The target was the bacterial protein bS16, a component of the small ribosomal subunit.

Target sequence: MAVRIRLKRMGRKNRAFYRICAFDAREERDGRSIEQLGTYDPMEKEESKKVVLKRERIEYWISVGAKPTETVASILKKNKILFKK

The binder was a nanobody, with the starting sequence: QVQLVETGGGLVQTGGSLRLSCKASGRTDEIIAMGWFRQAPGKERDFVAKILWRIGHPTYADSVKGRFTISRDNASNMVYLLMNNLKPEDTAVYYCAALVELAYNFEKESDYDYWGQGTQVTVSS

Folding the sequences together gives this model.
Amino acid sequence: MAVRIRLKRMGRKNRAFYRICAFDAREERDGRSIEQLGTYDPMEKEESKKVVLKRERIEYWISVGAKPTETVASILKKNKILFKK
Amino acid sequence: QVQLVETGGGLVQTGGSLRLSCKASGRTDEIIAMGWFRQAPGKERDFVAKILWRIGHPTYADSVKGRFTISRDNASNMVYLLMNNLKPEDTAVYYCAALVELAYNFEKESDYDYWGQGTQVTVSS
Repeated sequence: MAVRIRLKRMGRKNRAFYRICAFDAREERDGRSIEQLGTYDPMEKEESKKVVLKRERIEYWISVGAKPTETVASILKKNKILFKK
Repeated sequence: QVQLVETGGGLVQTGGSLRLSCKASGRTDEIIAMGWFRQAPGKERDFVAKILWRIGHPTYADSVKGRFTISRDNASNMVYLLMNNLKPEDTAVYYCAALVELAYNFEKESDYDYWGQGTQVTVSS
């Protein structure tokens, strides 16, 4: 099973809010997630609160071959979950 | 810096069992995962098993599934490889490895940051 880690938009009009989720790579963009791994609130004024991550669950999914999208990878890197180049 | 020392290698008959140990020391708070690799003469280091440090989730190469068990003890900074039903093709130098920076899938030699000196396992017919 190929797994992607990508954002799922959850916000309302003028209130963008995202879940960071693991998905089966064959699932449609608005399909069911396998697991919720965190949140990203771009509207949050305090930088340290914009992103909440379940580090151990993210480590698990990466360990079994899950691939983050470029956007998720950027979020993880900024939050000190480093990836080797 | 992380230092790794393997022990427990030796000579064992086909069908036998052996338990390898790896002691981690130094900056062990940085460890994300530990792994075991093995190298037969003239071959590359092949992935055997890995374990996520915080949650203890193991992953195995297909060739050892059901026969080998990786485990860890965070309190003592130890990782173990219990090898059951050993075969002559398991003969190799076994290396303990530590991952301190997350990599995609991290089952390649190049993914791991620190290595032990290795311990010989010889399985006789």

The site comprised a helical stretch of the target from R55 to S63, the following loop from G65 to P68, and the C-terminal segment from I81 to K84. The binder's CDR2 lay against the helix, while its CDR3 reached the helix end, the loop and the C-terminal segment. Residues are numbered sequentially along each chain, not by an antibody scheme. All structures and effects on binding were computed, and none was tested by experiment. Each candidate was made from and compared with the baseline, the best design up to that point.

The first candidate carried L102->I in CDR3. The binder's L102 packed against target I62, and its backbone hydrogen-bonded to the backbones of target L82 and K84. Predicted affinity was lower, and the complex could not be modeled with confidence. Isoleucine is as hydrophobic as leucine but branches nearer the backbone, which may have fitted this spot poorly.

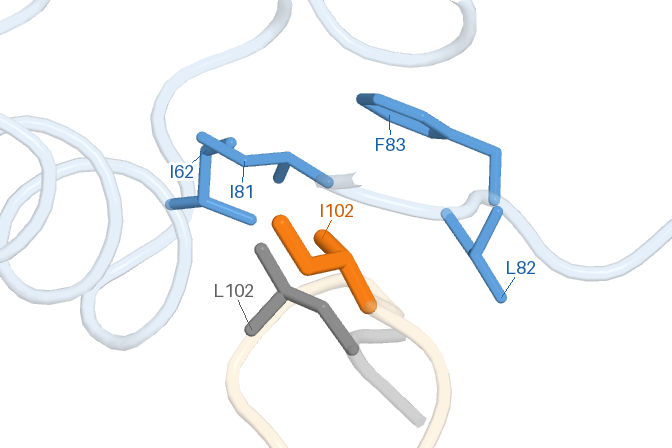
L102->I beside target I62, I81, L82 and F83, with the old side chain gray, the new one orange and target residues blue. Dashes in these pictures mark polar contacts in a single prediction; the text follows the consensus of the predictions, so the two can differ.

F106->V shortened a CDR3 side chain that rested on target S63. This candidate was a poorer predicted binder, with an uncertain placement. Valine was perhaps too short to cover the end of the helix.

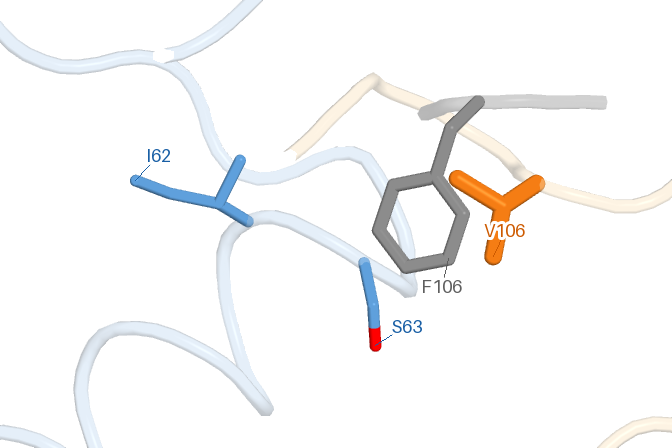
F106->V with target I62 and S63.

Y104->M replaced a CDR3 tyrosine that lay along target G65, A66 and K67 and hydrogen-bonded to the G65 backbone. The substitution was predicted to weaken binding. Methionine touched K67, P68 and F83 instead, without the hydrogen bond, and binder L52 lost contact with target E59. The shift along the loop may have cost more than it gained.

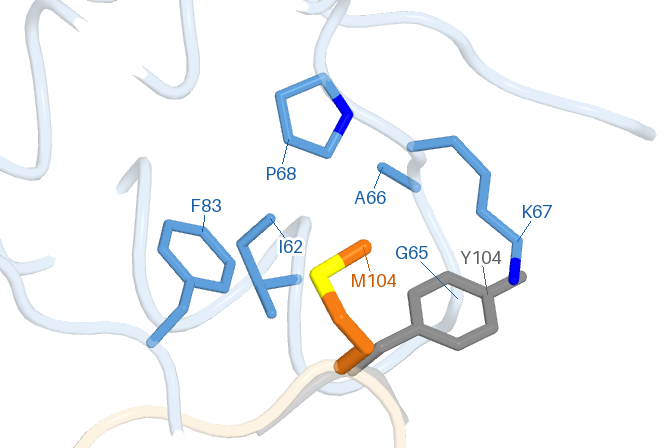
Y104->M with target I62, G65 to P68 and F83.

D111->W altered a CDR3 aspartate that only grazed target K84. Predicted affinity was far lower, and no reliable binding mode emerged. So light a contact hardly explained the drop, though removing a negative charge near a lysine and adding a bulky ring could each have contributed.

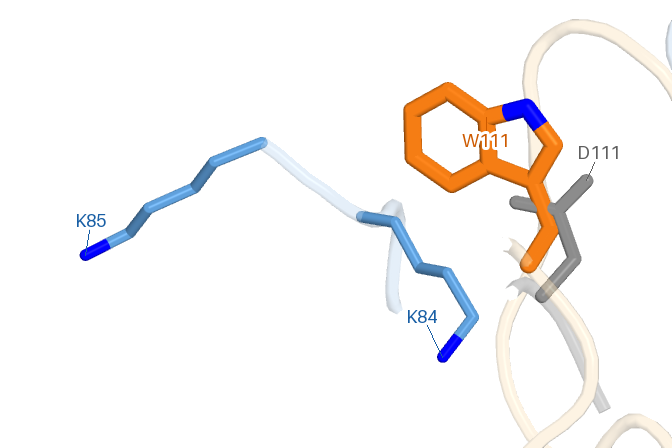
D111->W near target K84 and K85.

L99->F enlarged another CDR3 residue at the fringe of target K84. The candidate was expected to be a much weaker binder and had no dependable docked structure. The contacts offered little explanation; L99 may have helped to shape CDR3 itself.

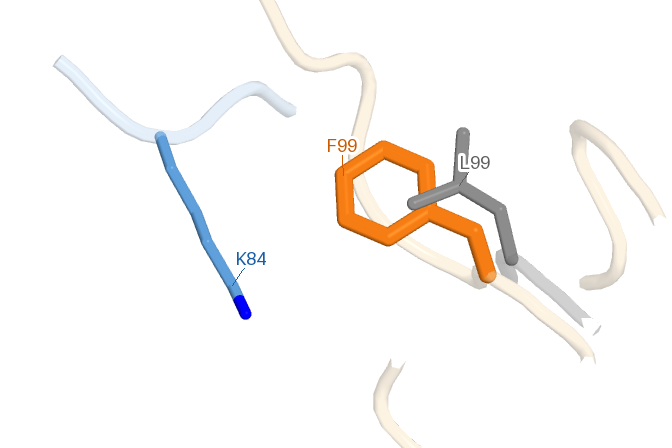
L99->F near target K84.

Y104->F removed only the hydroxyl from the tyrosine that hydrogen-bonded to target G65. Predicted affinity was about the same, and the baseline was kept. The ring still met G65 and K67, although the hydrogen bond and the A66 contact disappeared, as did the packing of binder K50 on target S63. The hydroxyl therefore seemed dispensable.

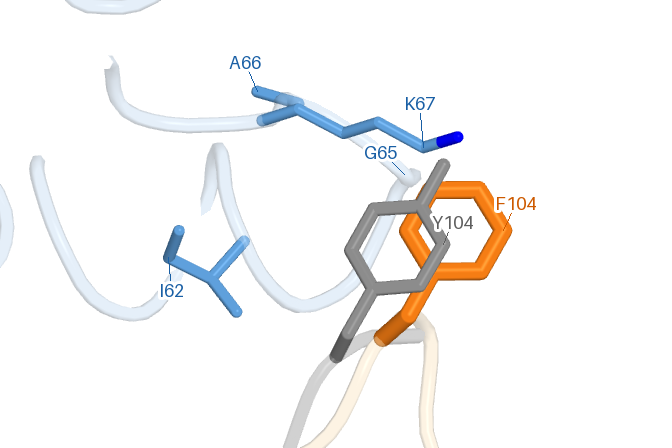
Y104->F with target I62, G65, A66 and K67.

Y104->Q exchanged the same ring on the target loop for a flexible amide. This too left predicted binding essentially unchanged and was not adopted. Glutamine only brushed I62, G65, A66 and K67. Binder L102 gained target I81 and binder F106 gained target I62, while binder L52 lost target E59. Neighboring residues may have made up for the missing ring, so loop contacts alone were a poor guide to this position.

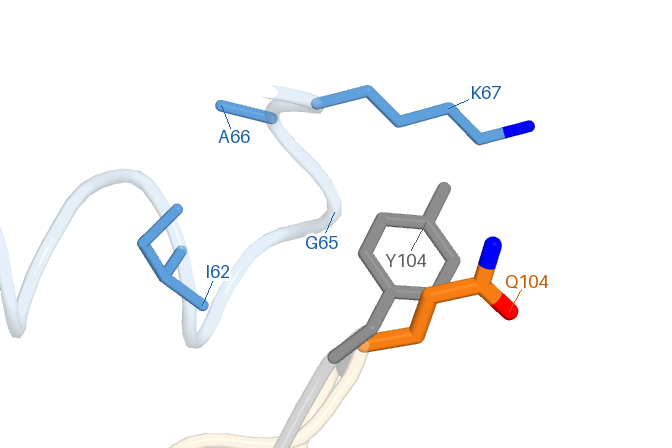
Y104->Q with target I62, G65, A66 and K67.

In CDR2, R54->K changed an arginine that formed a salt bridge with target E59, packed on E56 and sat near the like-charged R55. The substitution was predicted to weaken binding greatly, and the nanobody's position became uncertain. Since the charge was preserved, arginine's reach and its broad hydrogen-bonding guanidinium group probably mattered.

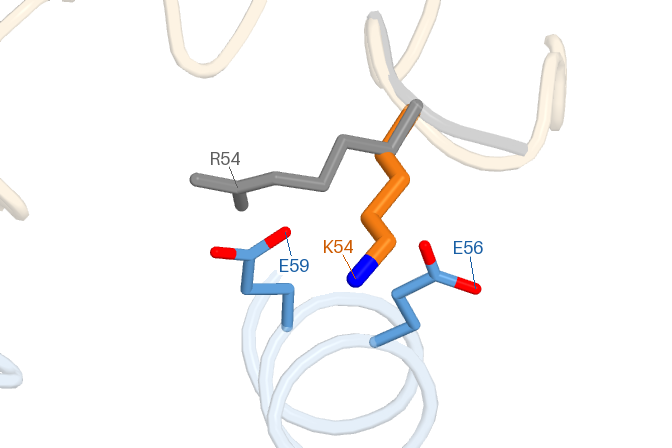
R54->K laid onto the baseline's pose, with target E56 and E59.

The next candidate combined I55->W, at a CDR2 residue touching target E56, with L102->E, at the leucine against target I62. It was a far poorer predicted binder and yielded no trustworthy complex. Tryptophan may have crowded the helix, or glutamate may have been unwelcome among hydrophobic residues; this candidate could not separate the effects.

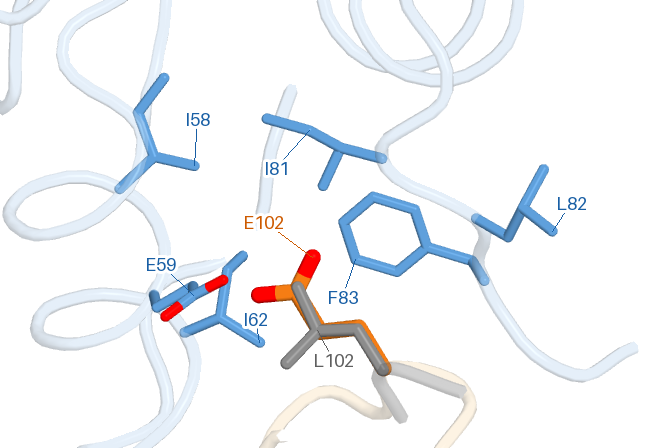
L102->E from the paired substitution, laid onto the baseline's pose, with target I58, E59, I62, I81, L82 and F83.

L102->S put a small polar residue in place of the leucine on target I62. Predicted affinity was much lower, with no well-defined pose. Serine could in principle make the same backbone hydrogen bonds, which suggested that the side chain's hydrophobic packing was needed as well.

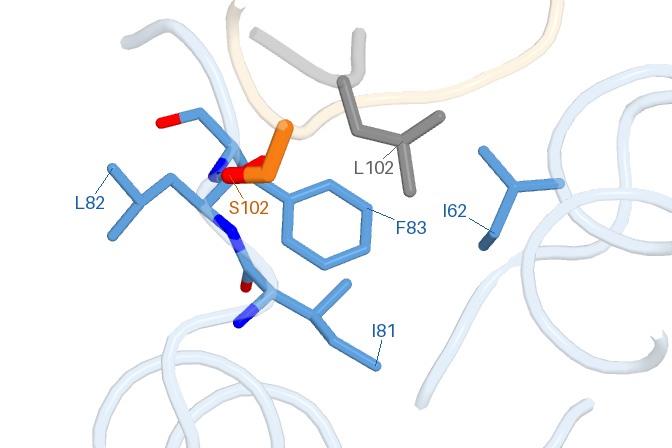
L102->S laid onto the baseline's pose, with target I62, I81, L82 and F83.

E101->V changed a CDR3 glutamate that packed on target L82 and K84 and made a backbone hydrogen bond to K84. This candidate was a better predicted binder and became the baseline. Valine kept those interactions and added target F83, while binder Y104 gained target I62. The glutamate had formed no salt bridge with K84, and a compact nonpolar side chain likely suited L82 and F83 better.

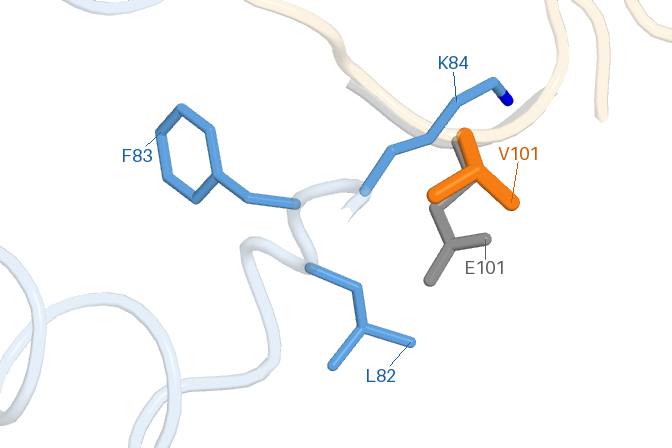
E101->V with target L82, F83 and K84.

L52->A trimmed a CDR2 leucine that spanned target E59, Y60 and S63. The candidate was expected to be a far weaker binder, and its docking was unresolved. A methyl group presumably left much of that helix face uncovered.

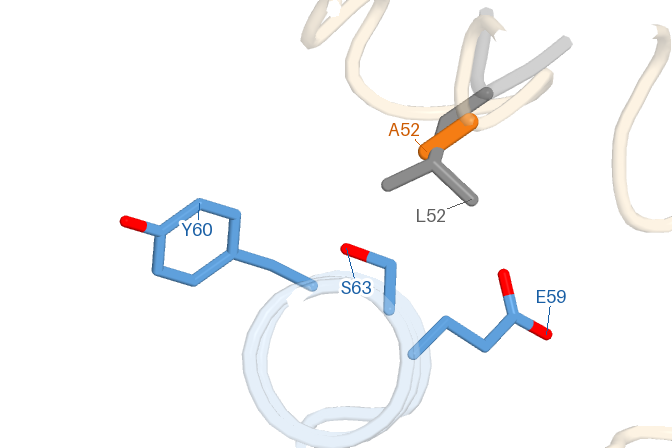
L52->A with target E59, Y60 and S63.

N105->G removed a CDR3 side chain at a residue that touched target G65 and, in this baseline, shared a backbone hydrogen bond with target I62. The substitution was predicted to strengthen binding and was carried forward alongside V101. The hydrogen bond survived, but the G65 contact went, as did binder I55 on target Y60 and binder L102 on target I62. These losses did not explain the gain; glycine may have let the backbone turn against the helix end with less strain.

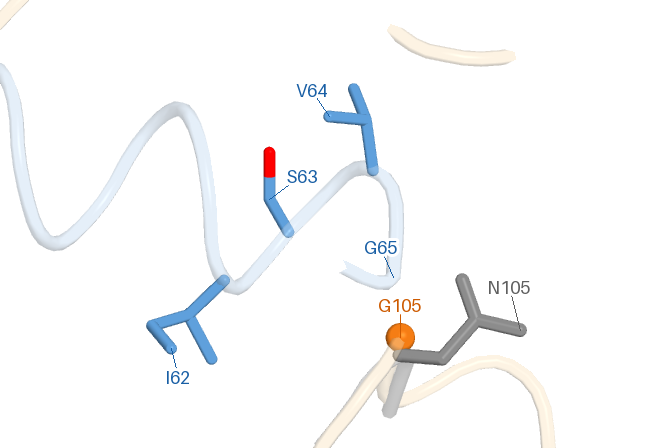
N105->G with target I62, S63, V64 and G65.

In CDR1, I32->F enlarged a residue that packed on target E59. Predicted affinity was far lower, and the model gave no convincing arrangement of the chains. The ring may have been too large for the space beside E59, which was also the salt-bridge partner of binder R54.

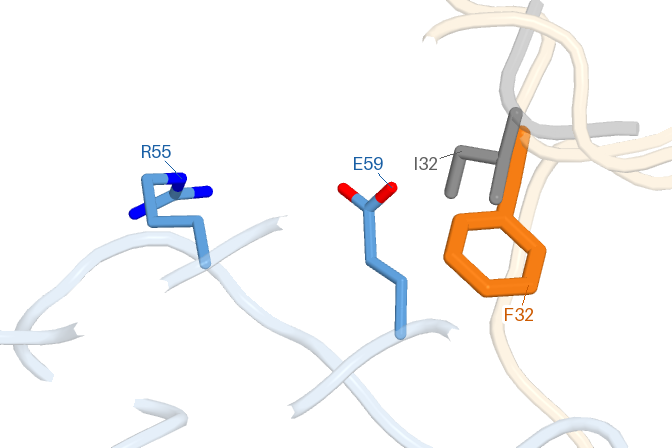
I32->F with target R55 and E59.

L52->Q introduced a polar side chain of similar size at the leucine covering target E59, Y60 and S63. This was a much poorer predicted binder, again without a secure placement. Together with the alanine result, it suggested that the position needed both bulk and nonpolar character.

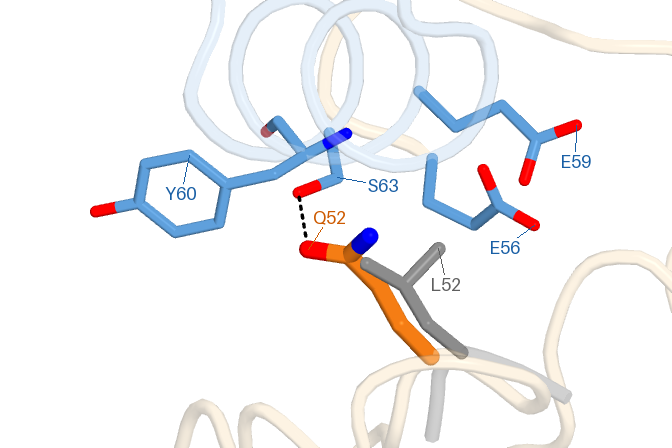
L52->Q with target E56, E59, Y60 and S63.

I32->T made the CDR1 residue on target E59 smaller and more polar. The candidate was expected to be a weaker binder. Threonine still touched E59, binder I55 regained target Y60, and binder L102 gained target E59 and I62. However, binder V101 lost its packing and hydrogen bond with target K84, and L102 lost its backbone bond to target L82. The nanobody seemed to have shifted toward the helix at the expense of the C-terminal segment.

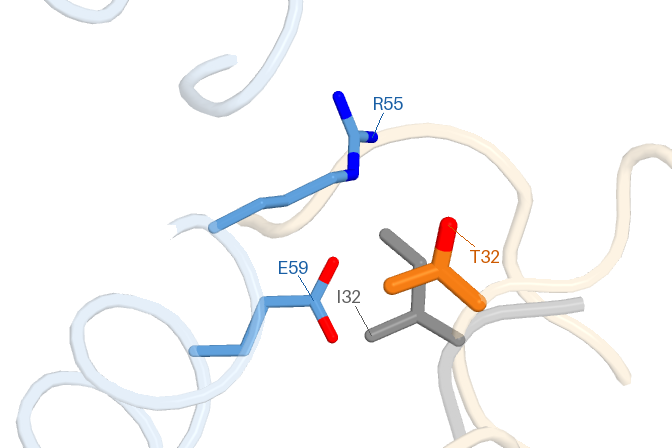
I32->T with target R55 and E59.

Y104->I and F106->M were made together in CDR3. In this baseline the tyrosine touched target I62, P68 and F83, and the phenylalanine touched target S63. Predicted affinity was higher, and the pair joined V101 and G105 in a new baseline. I104 settled on G65 and K67, M106 covered I62 as well as S63, and binder L102 gained target I81. Binder L52 lost target E59, and V101 lost its backbone hydrogen bond to target K84. Aliphatic side chains may have fitted more closely around the helix end, but neither substitution could be credited alone.

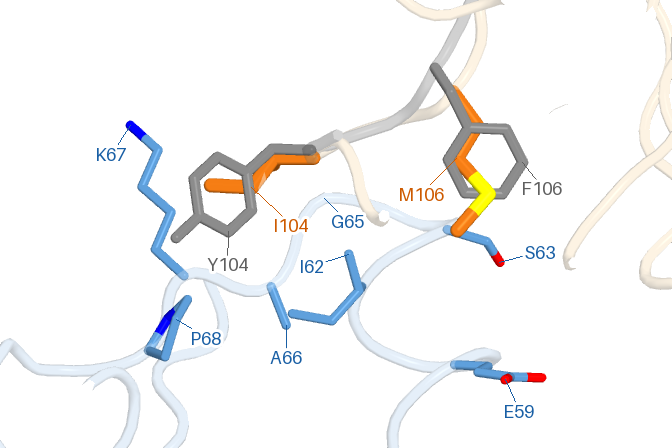
Y104->I and F106->M with target E59, I62, S63 and G65 to P68.

L102->E was then made by itself. The leucine now sat among target E59, I62, I81 and F83, with backbone hydrogen bonds to L82 and K84. The substitution was predicted to weaken binding sharply. Glutamate kept the backbone bonds and touched I81, L82 and F83, but it lost I62 and brought its charge close to E59. Binder R54 also moved away from target R55 and E56. Charge repulsion and a carboxylate in hydrophobic surroundings were the likely costs.

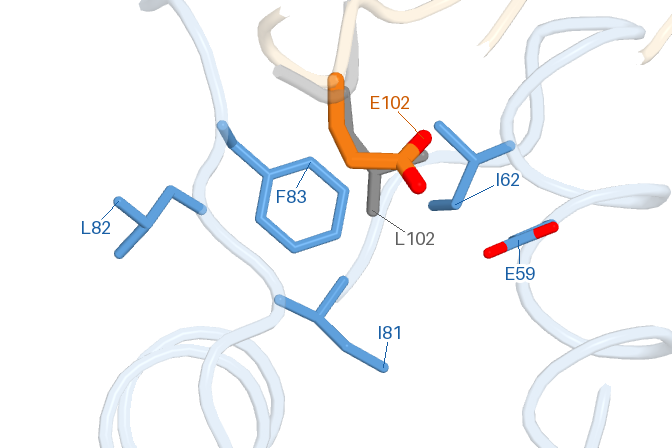
L102->E with target E59, I62, I81, L82 and F83.

S110->R lengthened a CDR3 residue that had only marginal contact with target K84. Predicted affinity hardly moved, and the baseline stayed. The arginine lay near the like-charged target K85, probably exposed enough for solvent to soften the repulsion.

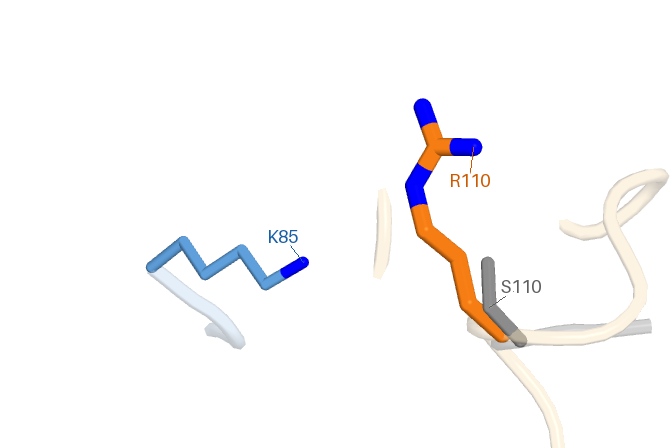
S110->R near target K85.

The best design carried E101->V, Y104->I, N105->G and F106->M. It was a far better predicted binder than the starting nanobody, and its interface was modeled with confidence.

Final sequence: QVQLVETGGGLVQTGGSLRLSCKASGRTDEIIAMGWFRQAPGKERDFVAKILWRIGHPTYADSVKGRFTISRDNASNMVYLLMNNLKPEDTAVYYCAALVVLAIGMEKESDYDYWGQGTQVTVSS

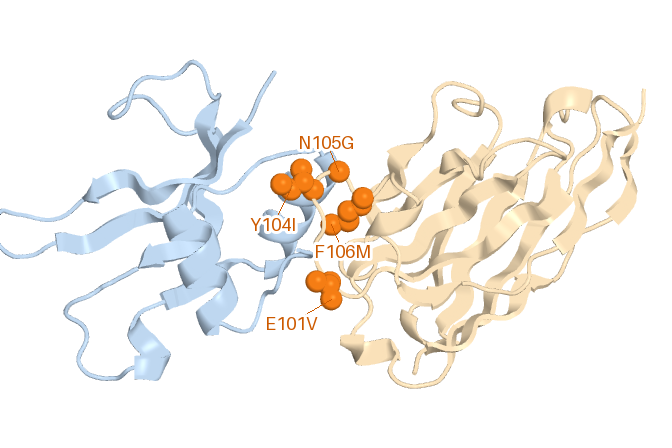
The final complex, with the target pale blue, the binder pale orange and the side chains that differ from the start as orange spheres.

Overall, the predictions favored a hydrophobic CDR3 anchored by backbone hydrogen bonds. At its center, binder L102 packed among target E59, I62, I81 and F83 and paired with the backbones of L82 and K84. Around it, the models preferred valine at binder 101 against target L82 and F83, glycine at 105 bonded to the I62 backbone, and I104 with M106 over the loop and helix end. Position 104 needed neither a hydroxyl nor a ring, although methionine fared worse there. On the target helix, they favored binder R54 for the salt bridge to E59, L52 against Y60 and S63, and I32 beside E59. Binder K50 hydrogen-bonded to target S63, H57 packed on target Y60 and D113 formed a salt bridge with target K84, but these were never varied.

The predictions argued against polar, acidic or beta-branched replacements at binder 102, small or polar residues at 52, lysine at 54, valine at 106, and phenylalanine or threonine at 32. They also disfavored bulky aromatics at 99 and 111, even though the original residues there had scarcely met the target.